# A nanobody against a SpoIIAA-like protein

The surface this nanobody covers on its target, a SpoIIAA-like protein from Maribacter, is made of loops, parts of neighbouring helices and a little strand. All structures and binding effects described here are computed predictions, not measurements.

Target sequence: MGWTSNHIASEHRMELTLKGKIDYDTLLEAVLTNVEKSNEFNALNHLVDCTALIADFDRRVLFELPNKLYPEWGMVPTTRIALIEPRNIDAKGKAEFYVYAMKKLGWDTAIFSNRKKALTWLNQS

Starting nanobody: DVQLQESGGGLVQAGGSLRLSCAASGSVSSFDAMGWWRQAPGKEREFVARIRSSGNILLADSVKGRFTISIDSAENTLALQMNRLKPEDTAVYYCFAGSNNGYWGQGTQVTVSS

The predicted pose of the binder on its target:
């Protein structure tokens, strides 16, 4: 309902879409599912469409993802992650915090105002 | 299927230096990134350094100017040169490497005494 995770085989990309009110448990389910598919398909590039996100979670989970959860799930900072920024102001601040936290932990992560800029950045690797 | 093994840890006085090595069972050139994390007792894991196959290097702010990360293709190892060590650098240091899936070493203890 609030999210989809797709492998775009022709582009070697994972595409995660977060839509509407997403709480803590739903966010974790979405991220873990996307990570599992990424591993299954060896996809190094992630597009995360947050344009319609209304974040019903606080910043703690966004700090915990790169600091605790990704290491526990066996993830290392190899992938590139482009976010398309939320329209909702509160969600945008959280997305920006996520990018900041990820960069501090060695991940190539960036946030963009639109899909075209995000894809251009992902394709520069 | 890939195994990573750290070495070079030990006890050193503050201001001293250590060089950590991480040996890989596969070719180090096949990874998109390699790096180091550390964890002190009772603390969360802390990123230390990462080097990408492109040569792009990222260091944590706490170690900039003191630590250097490199890949030795001839020895098939990742190295972390740690200079001007501080008691705050005391931790178990873990090597990581990956392409899409990640691998972790078992860790090597670094202890910096004052």
């Amino acid at each position: 309902m609030g999210w989809t995770s797709n492998h775009i085989a022709s582009e070697h990309r994972m595409e995660l879409t977060l839509k509407g009110k997403i709480d803590y448990d739903t966010l974790l389910e979405a991220v873990l599912t996307n990570v599992e598919k990424s591993n299954e398909f060896n996809a190094l590039n992630h597009l995360v469409d947050c344009t319609a996100l209304i974040a019903d979670f606080d910043r703690r989970v966004l700090f915990e993802l790169p600091n605790k959860l990704y290491p526990e799930w066996g993830m290392v900072p190899t992938t590139r992650i482009a976010l398309i920024e939320p329209r909702n102001i509160d969600a945008k601040g959280k997305a920006e915090f996520y990018v900041y936290a990820m960069k501090k932990l060695g991940w190539d992560t960036a946030i963009f105002s639109n899909r075209k800029k995000a894809l251009t950045w992902l394709n520069q690797s | 299927d890939v195994q990573l093994q750290e070495s070079g840890g030990g006890l050193v006085q503050a201001g001293g230096s250590l060089r950590l090595s991480c040996a890989a069972s596969g070719s180090v050139s096949s990874f998109d990134a390699m790096g180091w994390w550390r964890q002190a007792p009772g603390k969360e894991r802390e990123f230390v350094a990462r080097i990408r196959s492109s040569g792009n290097i990222l260091l944590a702010d706490s170690v900039k100017g003191r630590f250097t990360i490199s890949i030795d293709s001839a020895e098939n190892t990742l190295a972390l040169q740690m200079n001007r060590l501080k008691p705050e650098d005391t931790a178990v240091y873990y090597c990581f490497a990956g392409s899409n899936n990640g691998y972790w070493g078992q860790g090597t203890q670094v202890t910096v005494s004052s």

Numbering is sequential along each chain, with no antibody scheme. Each round tests swaps on the current lead, the best design so far. Swapped residues belong to the binder, and the partners they touch belong to the target.

## CDR3 and the neighbouring loops

Q: In CDR3, Gly98 grazes the target's Val76 and Thr78, and Asn101 rests on Asn39. Would the binder bind better or worse after G98S and N101R?

A: Far worse, the prediction says. No reliable pose emerges. Both swaps add bulk, so crowding is plausible, but either could be responsible.

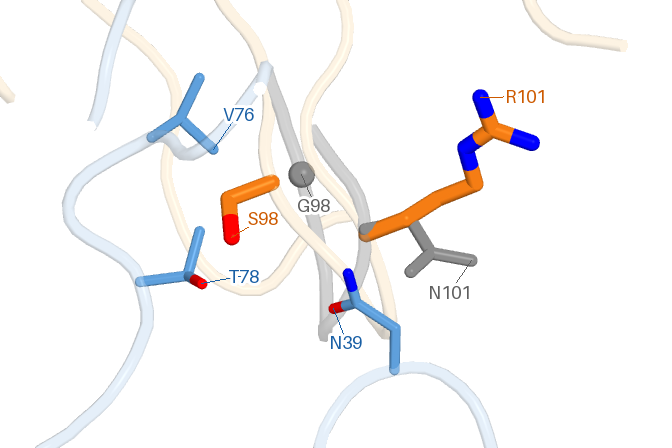
G98S and N101R laid onto the lead's pose near Asn39, Val76 and Thr78, with old side chains gray, new ones orange and target residues blue. Here and below, any dashes link polar atoms that lie close in one sampled model; the text goes by what most predictions agree on, which may be fewer bonds.

Q: Ala33 in CDR1 lies against Thr78. Arg52 in CDR2 packs there too, hydrogen-bonds to its backbone and forms a salt bridge with Asp108. How does binding shift with A33V and R52P?

A: Predicted binding shifts sharply downward, and the pose is uncertain. Proline cannot supply arginine's charge or hydrogen bonds, and valine may crowd Thr78.

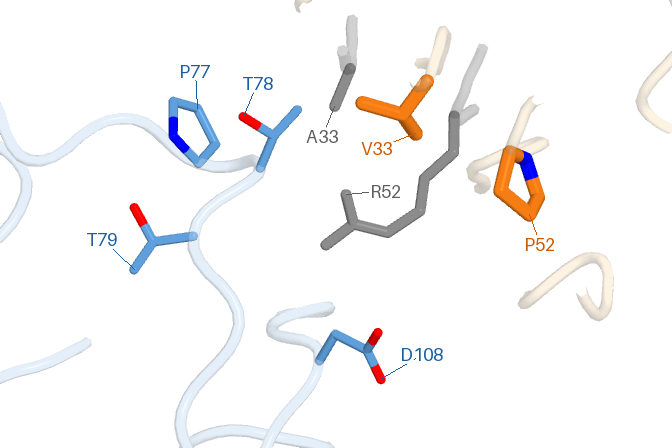
A33V and R52P beside the target's Pro77, Thr78, Thr79 and Asp108.

Q: What does G98R alone, at the glycine skimming Val76 and Thr78, do to target engagement?

A: Much weaker engagement is predicted, with no dependable placement. The site may lack room for a side chain, or the loop may need glycine's flexibility.

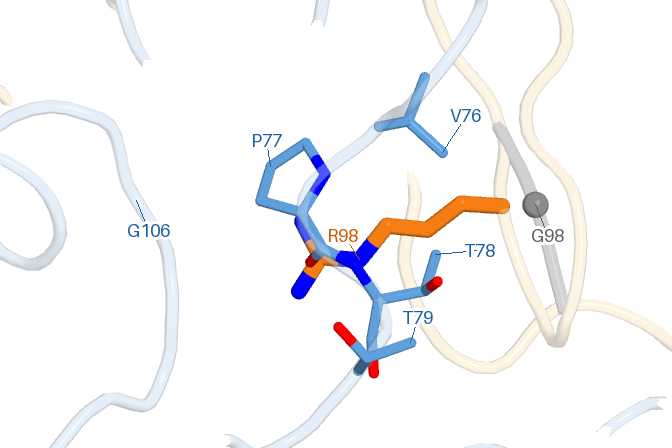
G98R overlaid on the lead's pose near the target's Val76 to Thr79.

Q: In CDR3, Ser99's backbone hydrogen-bonds to Thr78, while Asn100 bonds to Ser38 and Asn39 and touches Leu44. What follows from S99R and N100D?

A: Decline, and a large one in the model. The complex is unresolved. Arginine's size or aspartate's loss of a side-chain hydrogen-bond donor could be the cause.

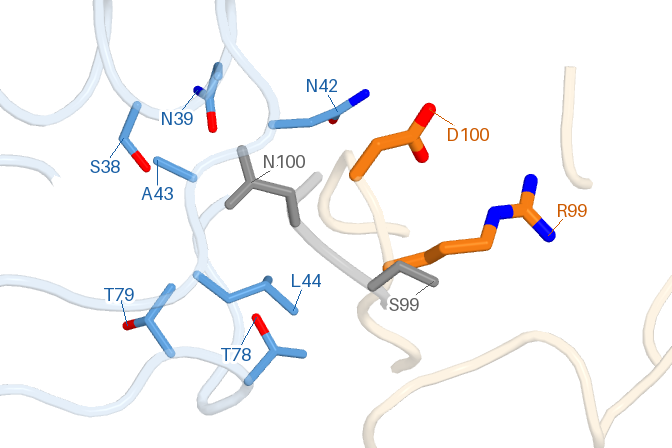
S99R and N100D overlaid on the lead's pose near the target's Ser38, Asn39, Leu44 and Thr78.

## CDR2 and the central contacts

Q: Leu58 in CDR2 sits against Gly106. True or false: L58F would favor binding?

A: False; it is predicted to disfavor binding strongly. No convincing pose remains. A rigid, wide ring may fit poorly against this stretch of backbone.

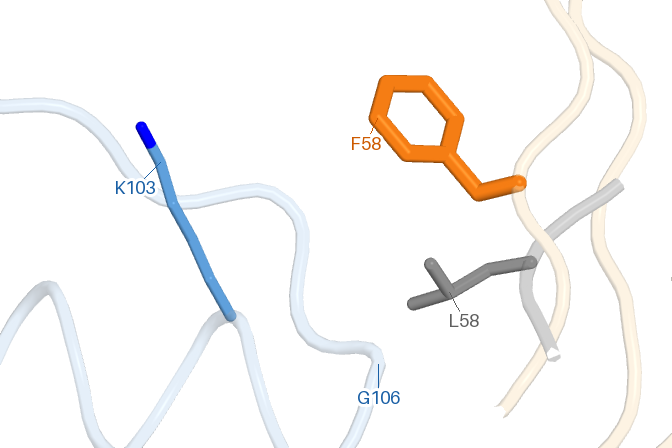
L58F beside the target's Lys103 and Gly106.

Q: Arg50 in CDR2 bonds to the Gly106 backbone and pairs with Asp108, while Phe96 in CDR3 covers Val76 and Pro77. True or false: R50F with F96I makes a weaker binder?

A: True, far weaker by prediction, with no trustworthy pose. The pair removes both a salt bridge and an aromatic packing surface, and either may matter.

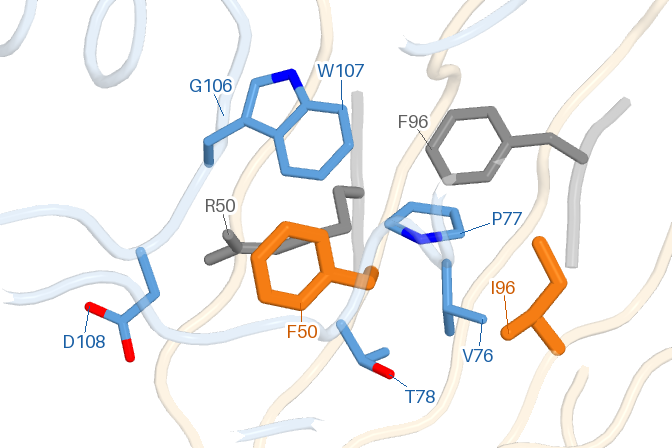
R50F and F96I near the target's Val76, Pro77, Gly106 and Asp108.

Q: Arg52 holds Thr78 and Asp108, and Leu58 touches Gly106. Is binding better or worse after R52I and L58K?

A: Much worse, apparently: the model cannot place the binder firmly. Isoleucine cannot pair with Asp108, a likely cost, though lysine's share is unknown.

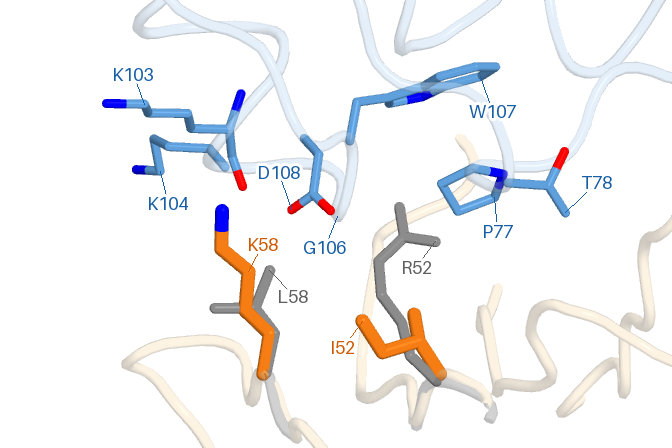
R52I and L58K overlaid on the lead's pose near the target's Thr78, Gly106 and Asp108.

Q: Gly98 brushes Val76 and Thr78, and Gly102, also in CDR3, brushes Gly74 and Val76. How does binding shift with G98N and G102F?

A: Steeply downward in the prediction, leaving the pose in doubt. Replacing both glycines may keep CDR3 from lying close to the target's loop.

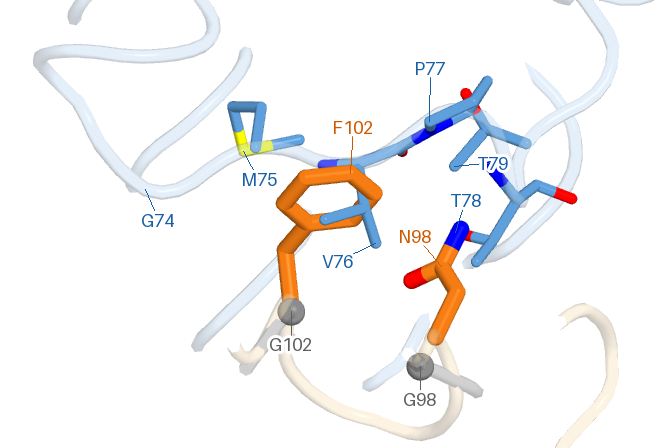
G98N and G102F overlaid on the lead's pose along the target's Gly74 to Thr79.

Q: What does R52K, at the arginine linking Thr78 and Asp108, do to engagement?

A: Probably little; predicted engagement is about the same, and the lead stays. Lys52 keeps the salt bridge but loses Thr78, while the binder's Asn100 trades its hydrogen bond to Asn39 for one to Asn42. Positive charge seems to be what matters most at 52.

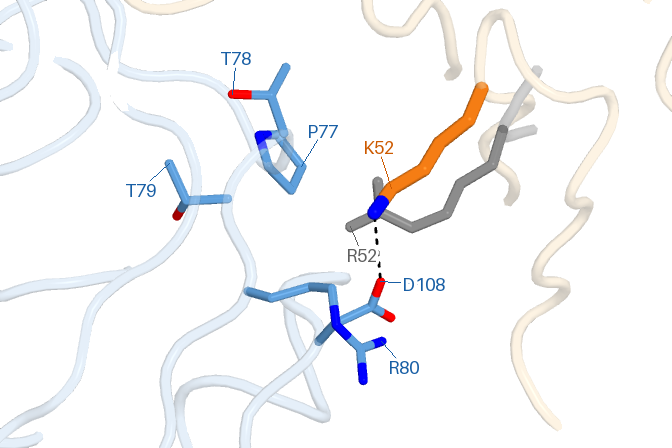
R52K near the target's Thr78, Arg80 and Asp108.

Q: Arg50 holds Gly106 and Asp108, and Asn101 leans on Asn39. What comes of R50K and N101I?

A: Improvement, as computed, and this becomes the current lead. Lys50 keeps both links and adds a hydrogen bond to the Pro77 backbone. Ile101 still packs on Asn39, though the binder's Asn100 loses its bond there. The shorter lysine may fit better, or isoleucine may offer better packing.

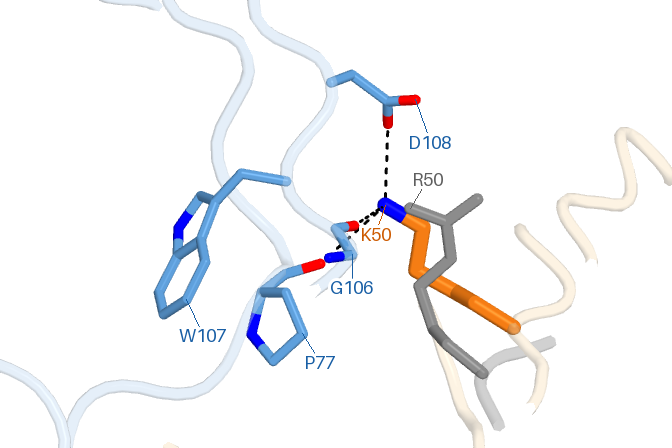
R50K among the target's Pro77, Gly106, Trp107 and Asp108.

## The flanks, from Leu44 to Gly106

Q: Asp32 in CDR1 touches Leu44, and Leu58 touches Gly106. True or false: D32N with L58S would favor binding?

A: False; predicted binding is essentially unaffected, and neither swap is kept. Asn32 retains Leu44 and bonds to the Thr78 backbone, while Ser58 leaves Gly106 and only grazes Asp108. Gains and losses may cancel.

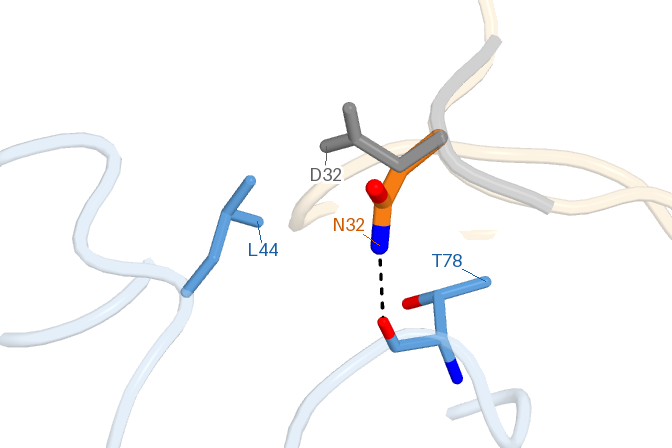
D32N beside the target's Leu44 and Thr78.

Q: Leu58 rests on Gly106, and Asn100 now only brushes Asn39, Asn42 and Leu44. True or false: L58R with N100E weakens binding?

A: False, it is predicted to strengthen, and both swaps join the lead. Arg58 still packs on Gly106, bonds to the backbones of Lys103, Gly106 and Trp107, and pairs with Asp108. Its long, charged side chain plausibly suits these exposed carbonyls.

Glu100 packs against Val35, Met75 and Thr79, bonds to Ser38, and uses its backbone to bond to Val76 and Thr78. Either swap could supply the gain.

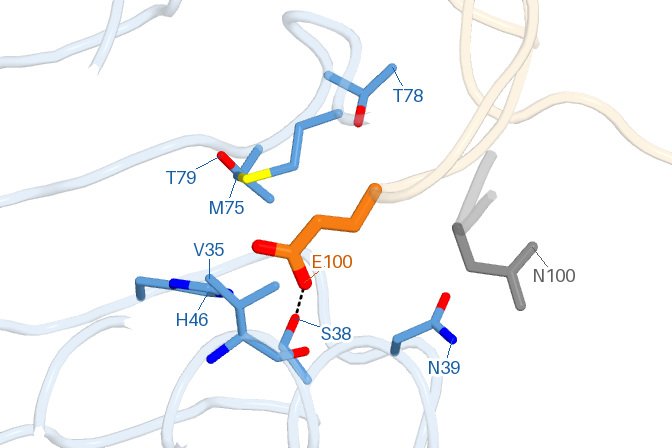
N100E near the target's Val35, Ser38, Met75, Thr78 and Thr79.

Q: Arg58 holds Lys103, Gly106, Trp107 and Asp108, and Gly102 shares a backbone hydrogen bond with Gly74. Is binding better or worse after R58Q and G102E?

A: Far worse, by computation, with no settled pose. Glutamine gives up the salt bridge, and glutamate may disturb the close backbone approach at 102.

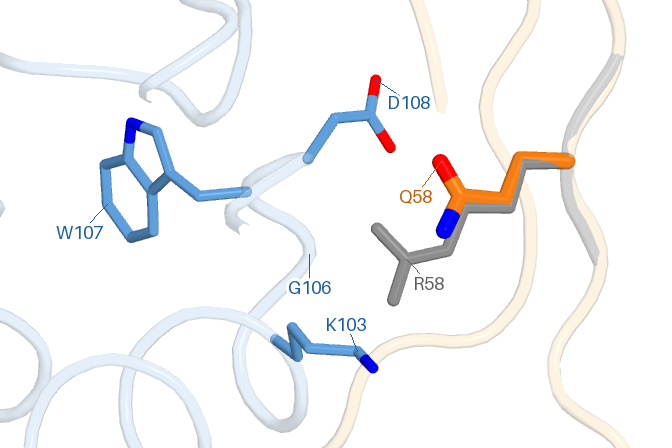
R58Q overlaid on the lead's pose near the target's Lys103, Gly106, Trp107 and Asp108.

## CDR3 along the Gly74 to Thr79 loop

Q: Ala97 just reaches Val76, and Gly102 bonds to Gly74. How does binding shift with A97D and G102D?

A: It is predicted to fall heavily, and the pose is unreliable. Two new acids near a rather hydrophobic loop may be costly to bury.

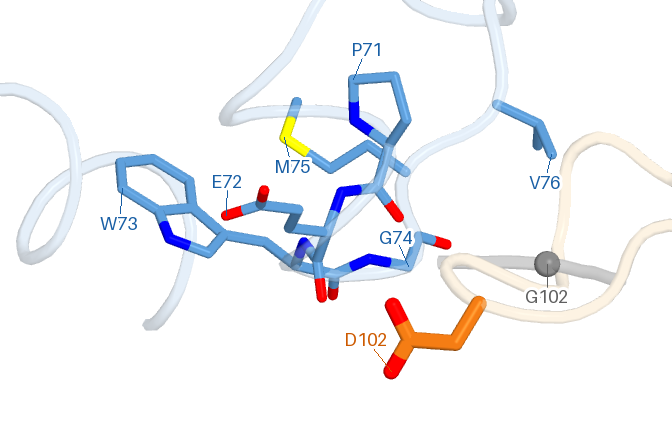
G102D overlaid on the lead's pose near the target's Pro71 to Val76.

Q: Glu100 contacts Val35, Ser38, Met75, Val76, Thr78 and Thr79. What does E100V do to engagement?

A: Stronger engagement is predicted, and valine enters the lead. Val100 packs on Ser38 and Asn39 and keeps the backbone bond with Val76, while the binder's Trp37 regains a contact with Pro71. Position 100 touches less, so contacts alone do not explain the gain. Avoiding a partly buried charge may help.

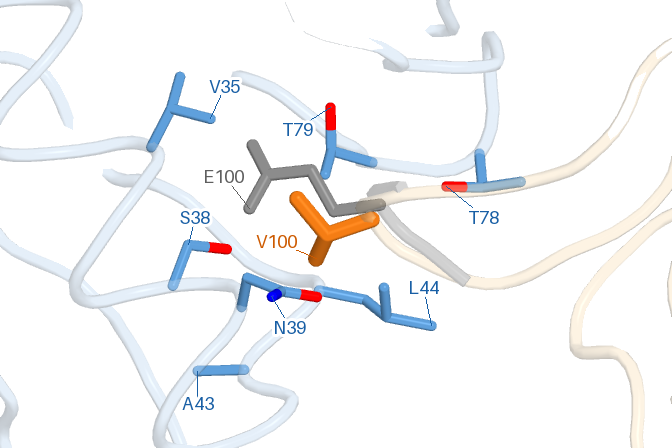
E100V near the target's Val35, Ser38, Asn39 and Thr78.

Q: Asp32 meets Leu44, and Phe96 spans Val76 and Pro77. What results from D32I and F96I?

A: Decline, according to the model, so the lead stands. Ile32 adds Asn42, but Ile96 keeps only Pro77. The binder's framework residues Trp37, Glu44 and Arg45 also lose contacts with the target's Pro71 and Phe63. The smaller side chain at 96 may seat the binder differently, though the swaps are not separated.

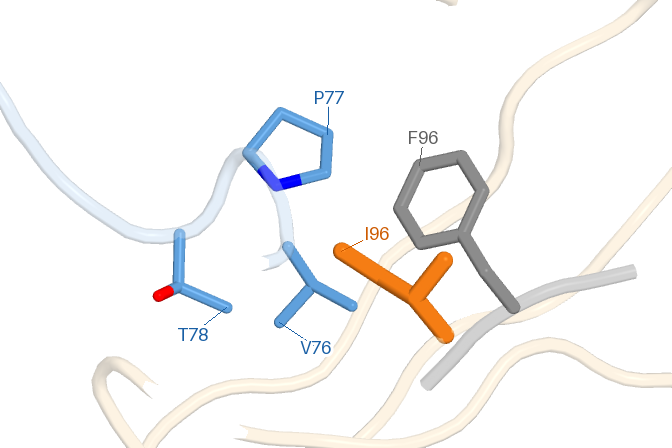
F96I beside the target's Val76, Pro77 and Thr78.

## What this target wants

The best design carries R50K, L58R, N100V and N101I. It has a confidently modelled interface and is predicted to bind far better than the start.

Its sequence: DVQLQESGGGLVQAGGSLRLSCAASGSVSSFDAMGWWRQAPGKEREFVAKIRSSGNIRLADSVKGRFTISIDSAENTLALQMNRLKPEDTAVYYCFAGSVIGYWGQGTQVTVSS

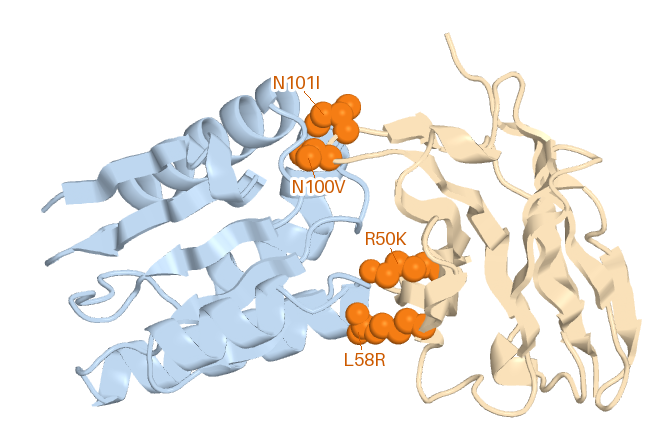
The whole final complex, with the target pale blue, the binder pale orange and side chains that differ from the start as orange spheres.

The predictions favor positive charges at binder positions 50, 52 and 58, facing the target's Asp108 and nearby backbone. Lysine, arginine and arginine fill those positions, and lysine also serves at 52.

In CDR3 they favor valine over glutamate at 100, with isoleucine at 101, against the target's Ser38, Asn39 and Met75. The backbone at binder positions 99, 100 and 102 bonds to the target's Thr78, Val76 and Gly74.

The binder's Phe96, Trp37, Phe47 and Trp104 provide aromatic cover for the target's Pro71, Val76, Pro77 and Leu105. Of these, only Phe96 is tested.

The predictions argue against arginine at 98 and phenylalanine at 58. On evidence mostly from paired swaps, they also disfavor replacing Gly98, Gly102 or Phe96, or removing the charge at 50 or 52.